Biochemist: The target is an RCK N-terminal domain-containing protein from Bacillaceae, possibly just one domain: MTLPQTEDAILVCIPNEEVLLRVQSHLSDSHSCCLVSSDPQVIRALKSRGHQRVVEFGLKDEYLILQGRFMKVIVFESEIAETCTLLKVIRNSTCAPIIVAATVHGYPMRLYCTYGAKYVVYSKSSNISCLLS

Our starting minibinder has 89 residues: SKDRIIERQNEVVEKAHERLPDEFNIMRELKREYVMMVIFKPDGEIIVIFDFKTGEVSVIVQGRTYRFKHGDKSVDEIAEFLLRLASEL

Structure prediction before any mutation:
Amino acid sequence: MTLPQTEDAILVCIPNEEVLLRVQSHLSDSHSCCLVSSDPQVIRALKSRGHQRVVEFGLKDEYLILQGRFMKVIVFESEIAETCTLLKVIRNSTCAPIIVAATVHGYPMRLYCTYGAKYVVYSKSSNISCLLS
Amino acid sequence: SKDRIIERQNEVVEKAHERLPDEFNIMRELKREYVMMVIFKPDGEIIVIFDFKTGEVSVIVQGRTYRFKHGDKSVDEIAEFLLRLASEL
């Protein structure tokens, strides 16, 4: 029997309801997935669906209080300024590599990397589950 | 320049992503020395590196490496080359 390790956990930032609707069918029922959002409506929806690890934060917070260590962070893109704000908060909260899941009509990779993204990934909807596993 | 090389890869990414089958993702990484894009699916990948110092583009797929200067091909030619390689995965 292998003990679960927090290093296998994934932190997933869902910025708003539009993103939630797009990605919610891909969210694992795995308890190794920590879901974070600055949107109270997203938090409510995630909790009502039974997700166990749901963390709310404010965009003006300096950092999140997170338990455990994470293998990676997935930040789903919203508008540029909001995404950069989220990256700044998350960068202050964990040492895990940060991946921005971006749209094809591209936001500046250089800007996201300046705010802490290690990678930017462009996916079509059918491939989002790859990022989350 | 570094900015011009990044911009060219941005355009290549946009053109390739538009035409790639849905099973592919494109991951990008910016380092001090290069900007990289990786076109990948569960069982195959194409690694593409644009070197800032030399202007060289390296394309690594299935153990093979192709090299050319980023200015030797248009954005469309680079995208078409990558799409052809992806079709062979």

Where does it sit?

Structural biologist: Along target strand Y119 to Y122 and the neighboring loops and helices. Every structure and outcome here is a prediction, not an experimental result. Mutated positions are always the binder's, and the residues they touch are the target's. The template is the best design so far.

Biochemist: Take K to P at position 53 and Q to G at position 62, loop residues without steady target contacts. Is that neutral for binding?

Structural biologist: Yes, predicted neutral. Neither replacement engages the target, which probably explains it. The template stays.

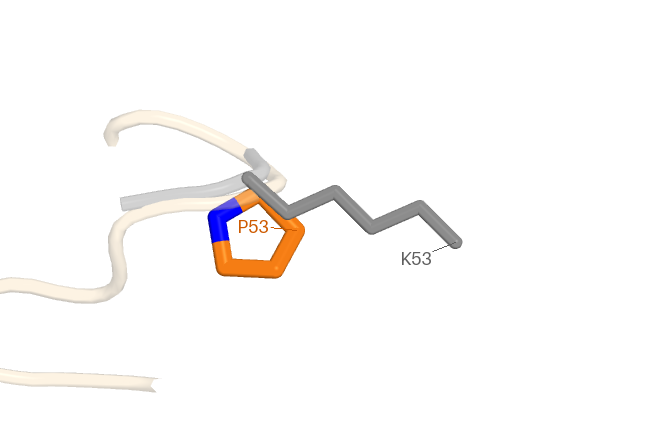
K to P at position 53, with no target residue near enough to draw; close-ups show old side chains gray, new ones orange and target residues blue. In every panel, a dashed line is a polar contact in that particular model; the discussion ignores those that don't recur across predictions.

Biochemist: On the binder's first strand, E29 touches Y119, and L30 touches R110 and C113. With E to M at position 29 and L to Q at position 30, would binding get stronger?

Structural biologist: No, it is predicted to weaken. M29 keeps Y119, but Q30 trades both partners for M109. Losing leucine's packing or glutamate's charge could be responsible.

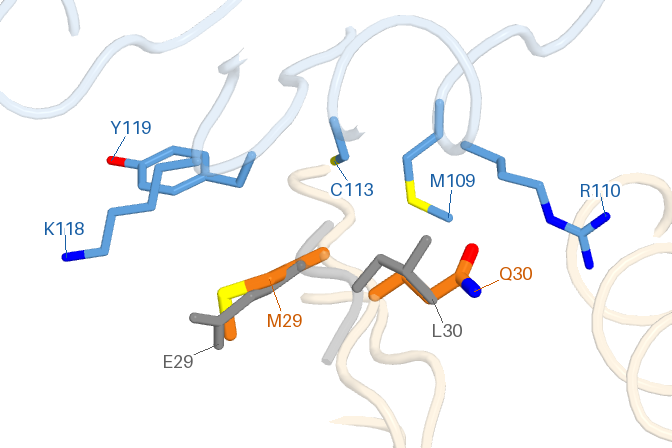
L to Q at position 30 and E to M at position 29, with target M109, R110, C113 and Y119.

Biochemist: Strand residue N25 hydrogen-bonds to S123 and touches N127, while loop residue G71 has no steady partner. Should I prioritize N to S at position 25 with G to E at position 71?

Structural biologist: Yes, predicted binding rises, and this becomes the template. S25 keeps the hydrogen bond and nestles against S123, while binder N10 and E14 gain contact with Y107. E71 makes no steady contact, so serine's compact fit is the likelier cause, though it isn't isolated.

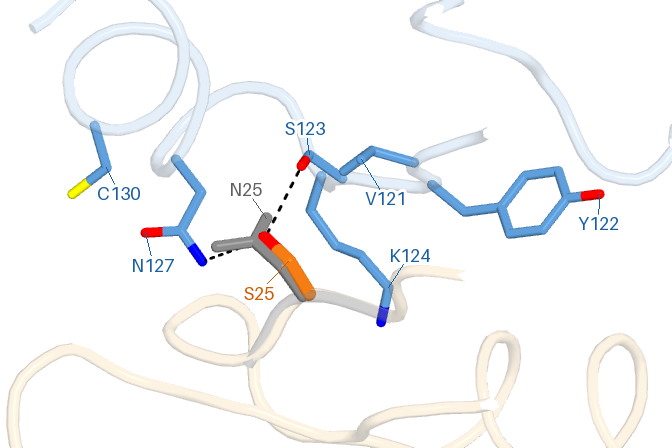
N to S at position 25, with target S123 and N127.

Biochemist: V13, on the first helix, rests against Y122, and loop residue F24 has a backbone hydrogen bond with N127. Will V to T at position 13 with F to K at position 24 bind worse?

Structural biologist: Yes, far worse in the prediction, with no reliable placement on the target. Both mutations remove hydrophobic character, which may matter.

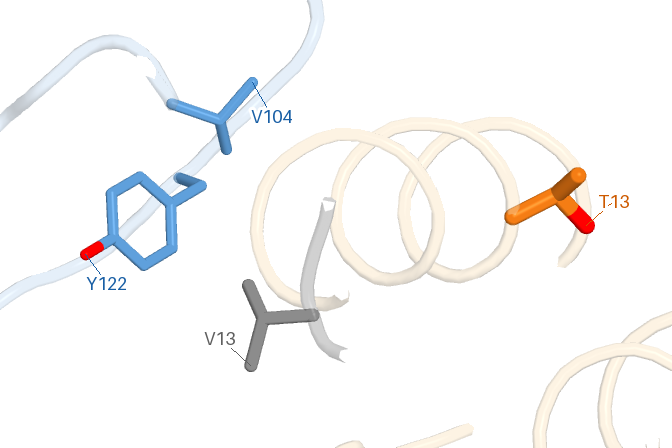
V to T at position 13, overlaid on the template's pose, with target V104 and Y122.

Biochemist: Helix residue N10 touches Y107, and loop residue E23 has a backbone hydrogen bond with N127. What is your best estimate for N to I at position 10 with E to N at position 23?

Structural biologist: Binding weakens greatly, by this estimate. The bound arrangement is uncertain, so contacts can't explain why.

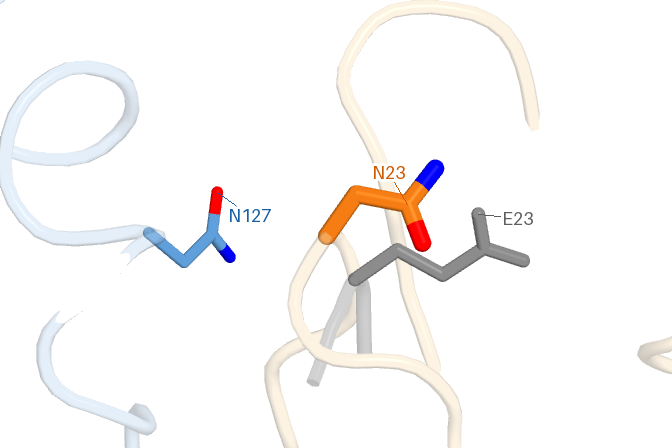
E to N at position 23, with target N127.

Biochemist: V13 and strand residue I26 both lean on Y122, and I26 also pairs with its backbone. If V to L at position 13 and I to M at position 26 were the only differences from the template, would binding remain the same?

Structural biologist: No, predicted binding drops sharply. L13 still touches Y122, but M26 keeps only the backbone bond. Binder D22 loses a hydrogen bond to S126, and L30 loses C113. The shorter, beta-branched originals may fit the tyrosine better.

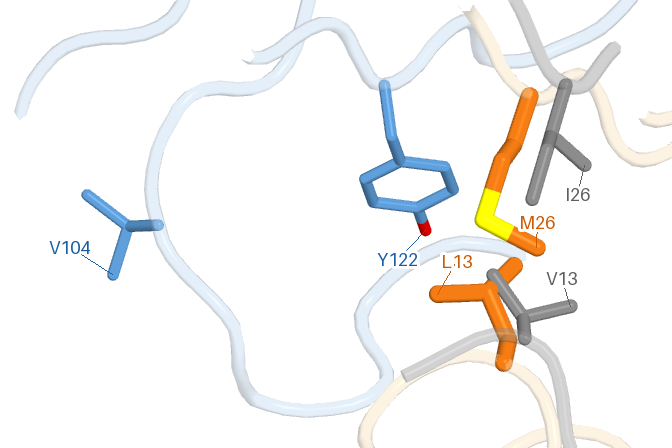
I to M at position 26 and V to L at position 13, with target V104 and Y122.

Biochemist: Strand residue M27 lies against Y119 and V121. Is M to F at position 27 neutral, together with V to I at position 13, beside Y122?

Structural biologist: No, it is predicted to be very detrimental, and no dependable complex emerges. Either larger side chain might crowd the target strand.

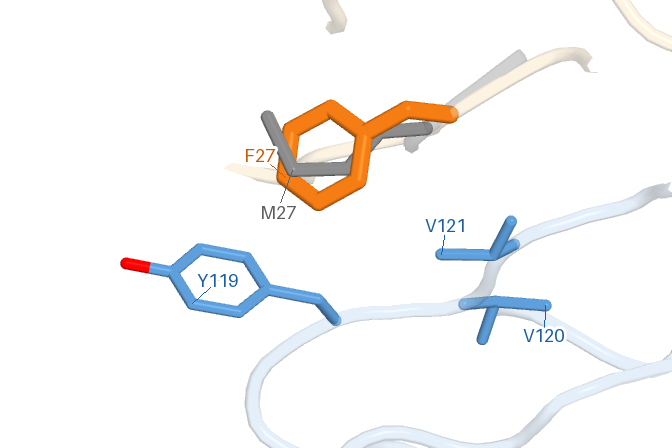
M to F at position 27, with target Y119, V120 and V121.

Biochemist: Would I to W at position 26 and E to P at position 29, where the template touches Y122 and Y119, strengthen binding?

Structural biologist: No, modelled binding weakens greatly, without a convincing placement. Proline lacks a backbone NH and may distort the strand, while tryptophan may be too bulky.

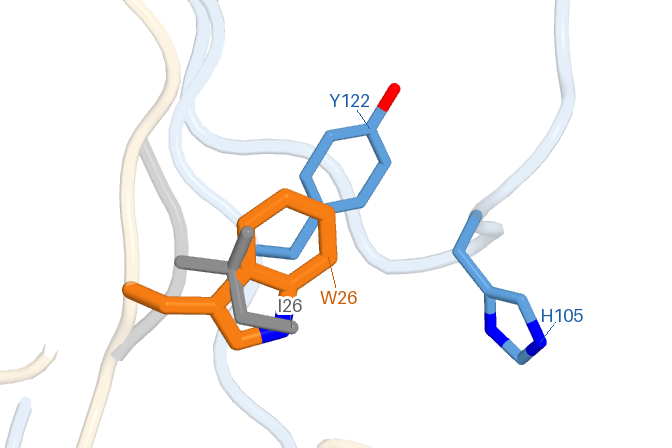
I to W at position 26, with target H105 and Y122.

Biochemist: On the helix, N10 touches Y107, while H17 touches V104, Y122 and K124, with a backbone hydrogen bond to K124. Should I prioritize N to D at position 10 with H to E at position 17?

Structural biologist: Yes, predicted binding rises, making this the template. D10 touches G106, and E17 touches H105 while keeping the K124 bond. Binder E14 shifts from Y107 to H105, and V35 loses M109. Added negative charge plausibly suits a site bearing R110 and K124, though no new salt bridge appears and neither mutation is isolated.

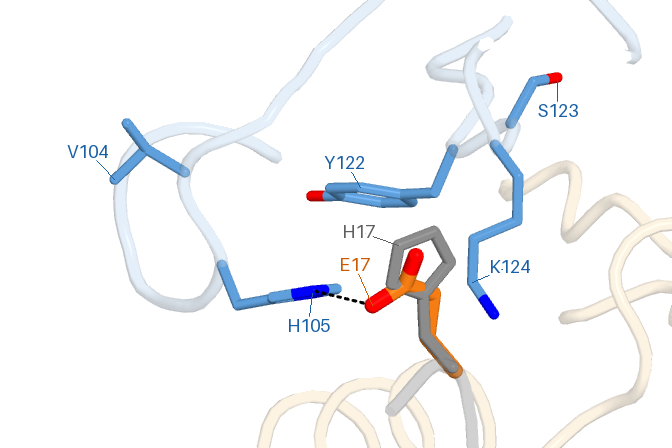
H to E at position 17, with target V104, H105, Y122 and K124.

Biochemist: D10 now touches G106, and E29 touches Y119. Will the variant with D to N at position 10 and E to K at position 29 bind worse?

Structural biologist: Yes, far worse, as computed. Both contacts persist, so they don't explain it. Charge might, since two acids disappear and a lysine arrives near target K118.

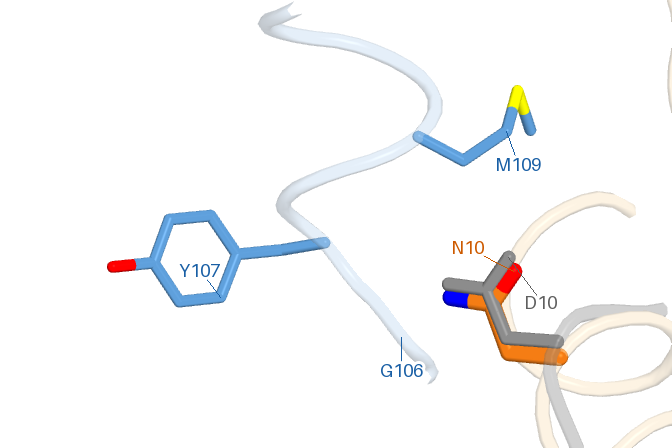
D to N at position 10, with target G106, Y107 and M109.

Biochemist: E17 touches H105, and both it and loop residue L20 have backbone hydrogen bonds with K124. Does E to N at position 17 with L to V at position 20 strengthen, weaken or preserve binding?

Structural biologist: It weakens it markedly, by this estimate. Both bonds survive and N17 adds one to H105, although binder L30 loses R110. Lost charge or altered loop packing may outweigh the extra bond.

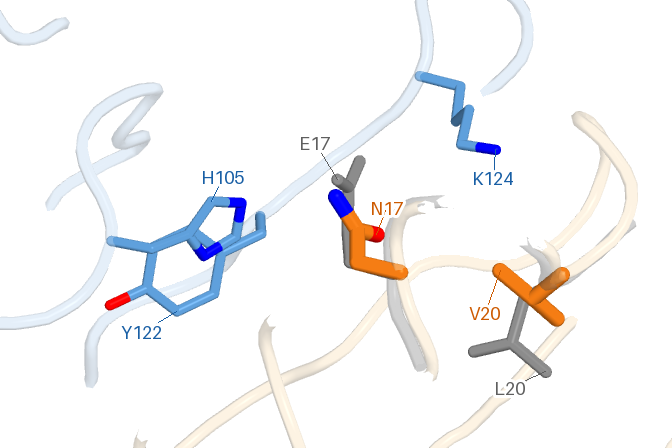
E to N at position 17 and L to V at position 20, with target H105, Y122 and K124.

Biochemist: D10 meets G106, and I26 pairs with the backbone of Y122. With only D to E at position 10 and I to G at position 26, would binding stay the same?

Structural biologist: No, it is expected to fall steeply, with no trustworthy bound position. Flexible glycine may destabilize the pairing strand.

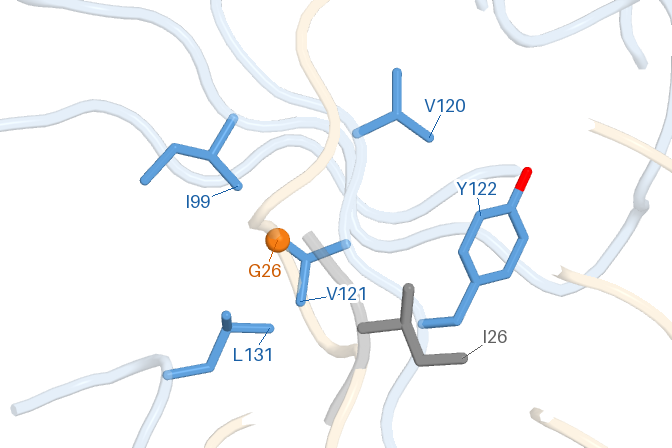
I to G at position 26, overlaid on the template's pose, with target V120, V121 and Y122.

Biochemist: V13 touches Y122, while E18 on the same helix has no steady partner. Is V to L at position 13 with E to L at position 18 neutral?

Structural biologist: No, it is strongly detrimental in the prediction. L13 reaches H105 as well as Y122, and L18 stays unengaged. Every variant replacing V13 fares badly, suggesting a tight fit, though each carries a second mutation.

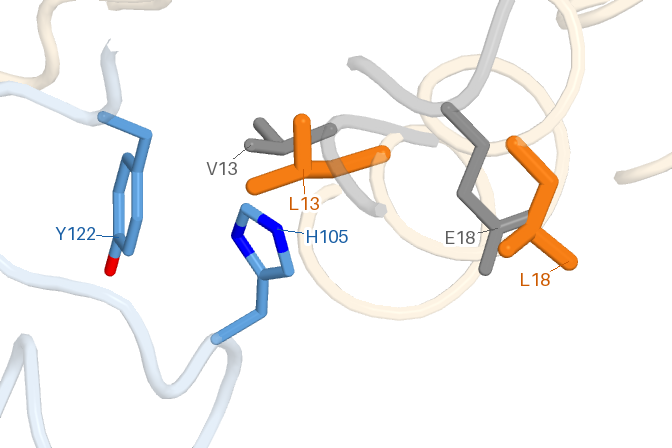
V to L at position 13 and E to L at position 18, with target H105 and Y122.

Biochemist: M27 and E29 share Y119, and M27 also touches V121. Would M to F at position 27 with E to L at position 29 bind more strongly?

Structural biologist: No, predicted binding is much weaker, and the placement is unresolved. Rigid phenylalanine may fit poorly, or the acid may be missed.

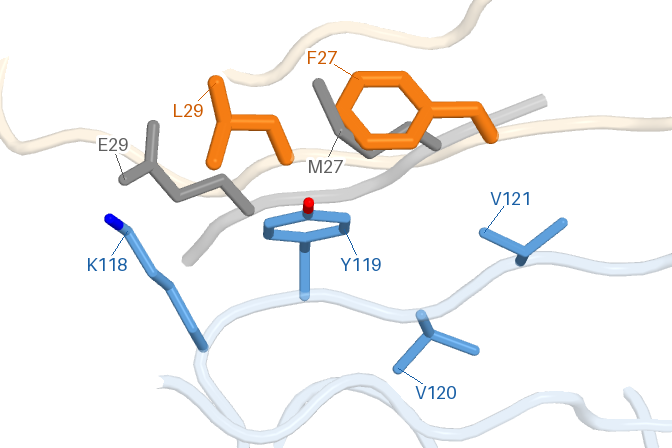
M to F at position 27 and E to L at position 29, with target K118, Y119 and V121.

Biochemist: Strand residue R28 touches M109 and Y122 and pairs with the backbone of V120. Should I prioritize R to Q at position 28 with D to N at position 10, beside G106?

Structural biologist: There's no particular reason to: predicted binding is about unchanged, so the template stays. Q28 keeps those contacts and hydrogen-bonds to Y122. Binder N10, E11 and E14 engage Y107, while E14 and E17 leave H105 and M27 loses V121. Gains may offset losses. Tolerance of N10 here also casts suspicion on the earlier K29.

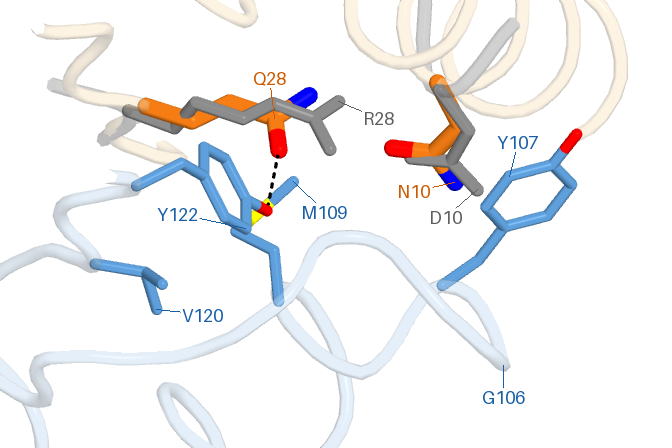
R to Q at position 28 and D to N at position 10, with target Y107, M109, V120 and Y122.

Biochemist: E14 touches H105, and F24 has its backbone bond with N127. Will E to S at position 14 with F to M at position 24 bind worse?

Structural biologist: No, about equally, as modelled, and the template stays. S14 retains H105, while M24 only grazes N127. Neither original side chain seems essential.

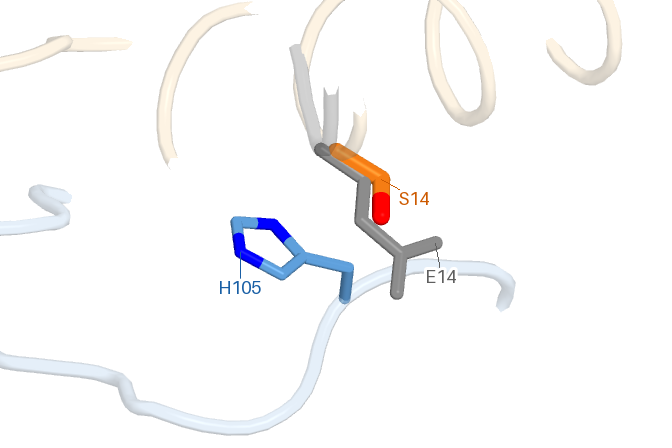
E to S at position 14, with target H105.

Biochemist: L20 and E23 have backbone bonds with K124 and N127, respectively. What is your estimate for L to F at position 20 with E to Q at position 23?

Structural biologist: Predicted binding weakens greatly, and no credible complex appears. These side chains may help shape the loop for backbone bonding.

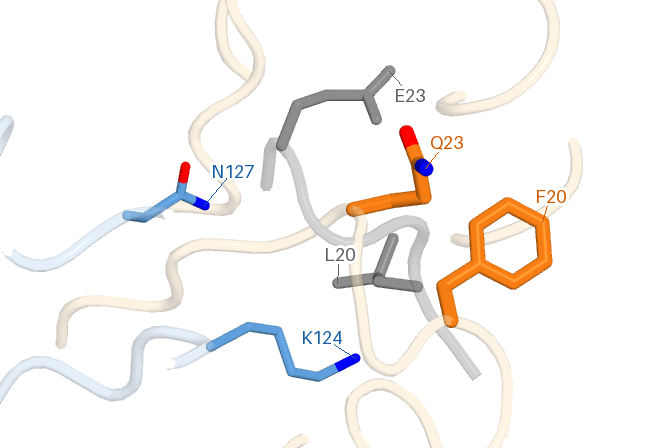
E to Q at position 23 and L to F at position 20, overlaid on the template's pose, with target K124 and N127.

Biochemist: E23 bonds to N127, and L30 lies against R110 and C113. With just E to H at position 23 and L to D at position 30, would binding remain the same?

Structural biologist: No, computed binding decreases sharply, leaving the placement uncertain. Aspartate probably can't replace leucine's packing, though the loop mutation could contribute.

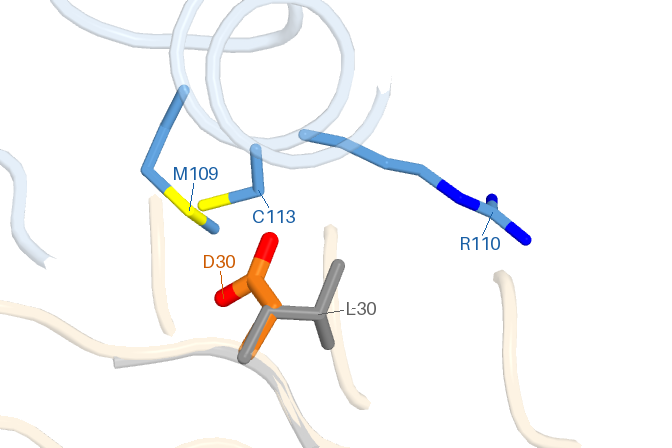
L to D at position 30, with target M109, R110 and C113.

Biochemist: Which design is best overall?

Structural biologist: The template carrying N to D at position 10, H to E at position 17, N to S at position 25 and G to E at position 71. It is predicted to bind far better than the start, with a confidently modelled interface.

Its sequence is: SKDRIIERQDEVVEKAEERLPDEFSIMRELKREYVMMVIFKPDGEIIVIFDFKTGEVSVIVQGRTYRFKHEDKSVDEIAEFLLRLASEL

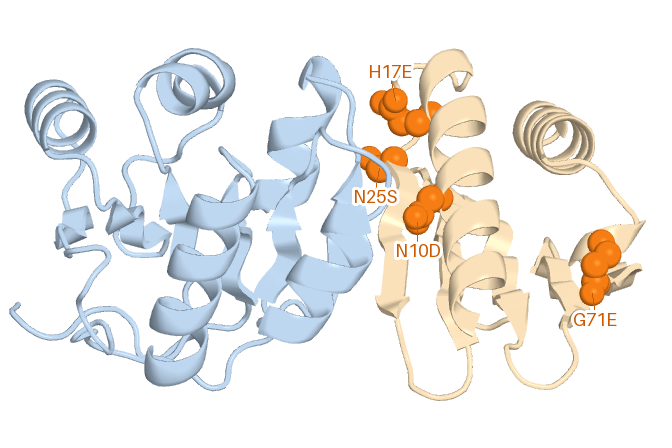
The whole final complex, with the target pale blue, the binder pale orange and side chains differing from the start as orange spheres.

Biochemist: So what does this target want from a binder?

Structural biologist: The predictions favor a strand whose positions 26 and 28 pair with the backbones of target Y122 and V120. That strand carries small, polar S25, beta-branched I26, flexible M27, acidic E29 and hydrophobic L30. On the binder's helix, they favor compact V13 against Y122 among acids: D3 forming a salt bridge with R110, D10 by G106 and E17 by H105. The binder's loop holds K124 and N127 through backbone bonds, with L20 and E23 retained and D22 forming a salt bridge with K124.

Positions 14, 24 and 28 tolerate the serine, methionine and glutamine tried. The predictions discourage replacing V13, adding aromatic bulk at 26 or 27, putting glycine or proline in the strand, removing the acids at 23 or 29, and making 30 polar. Because the mutations come in pairs, each single-position preference remains an inference.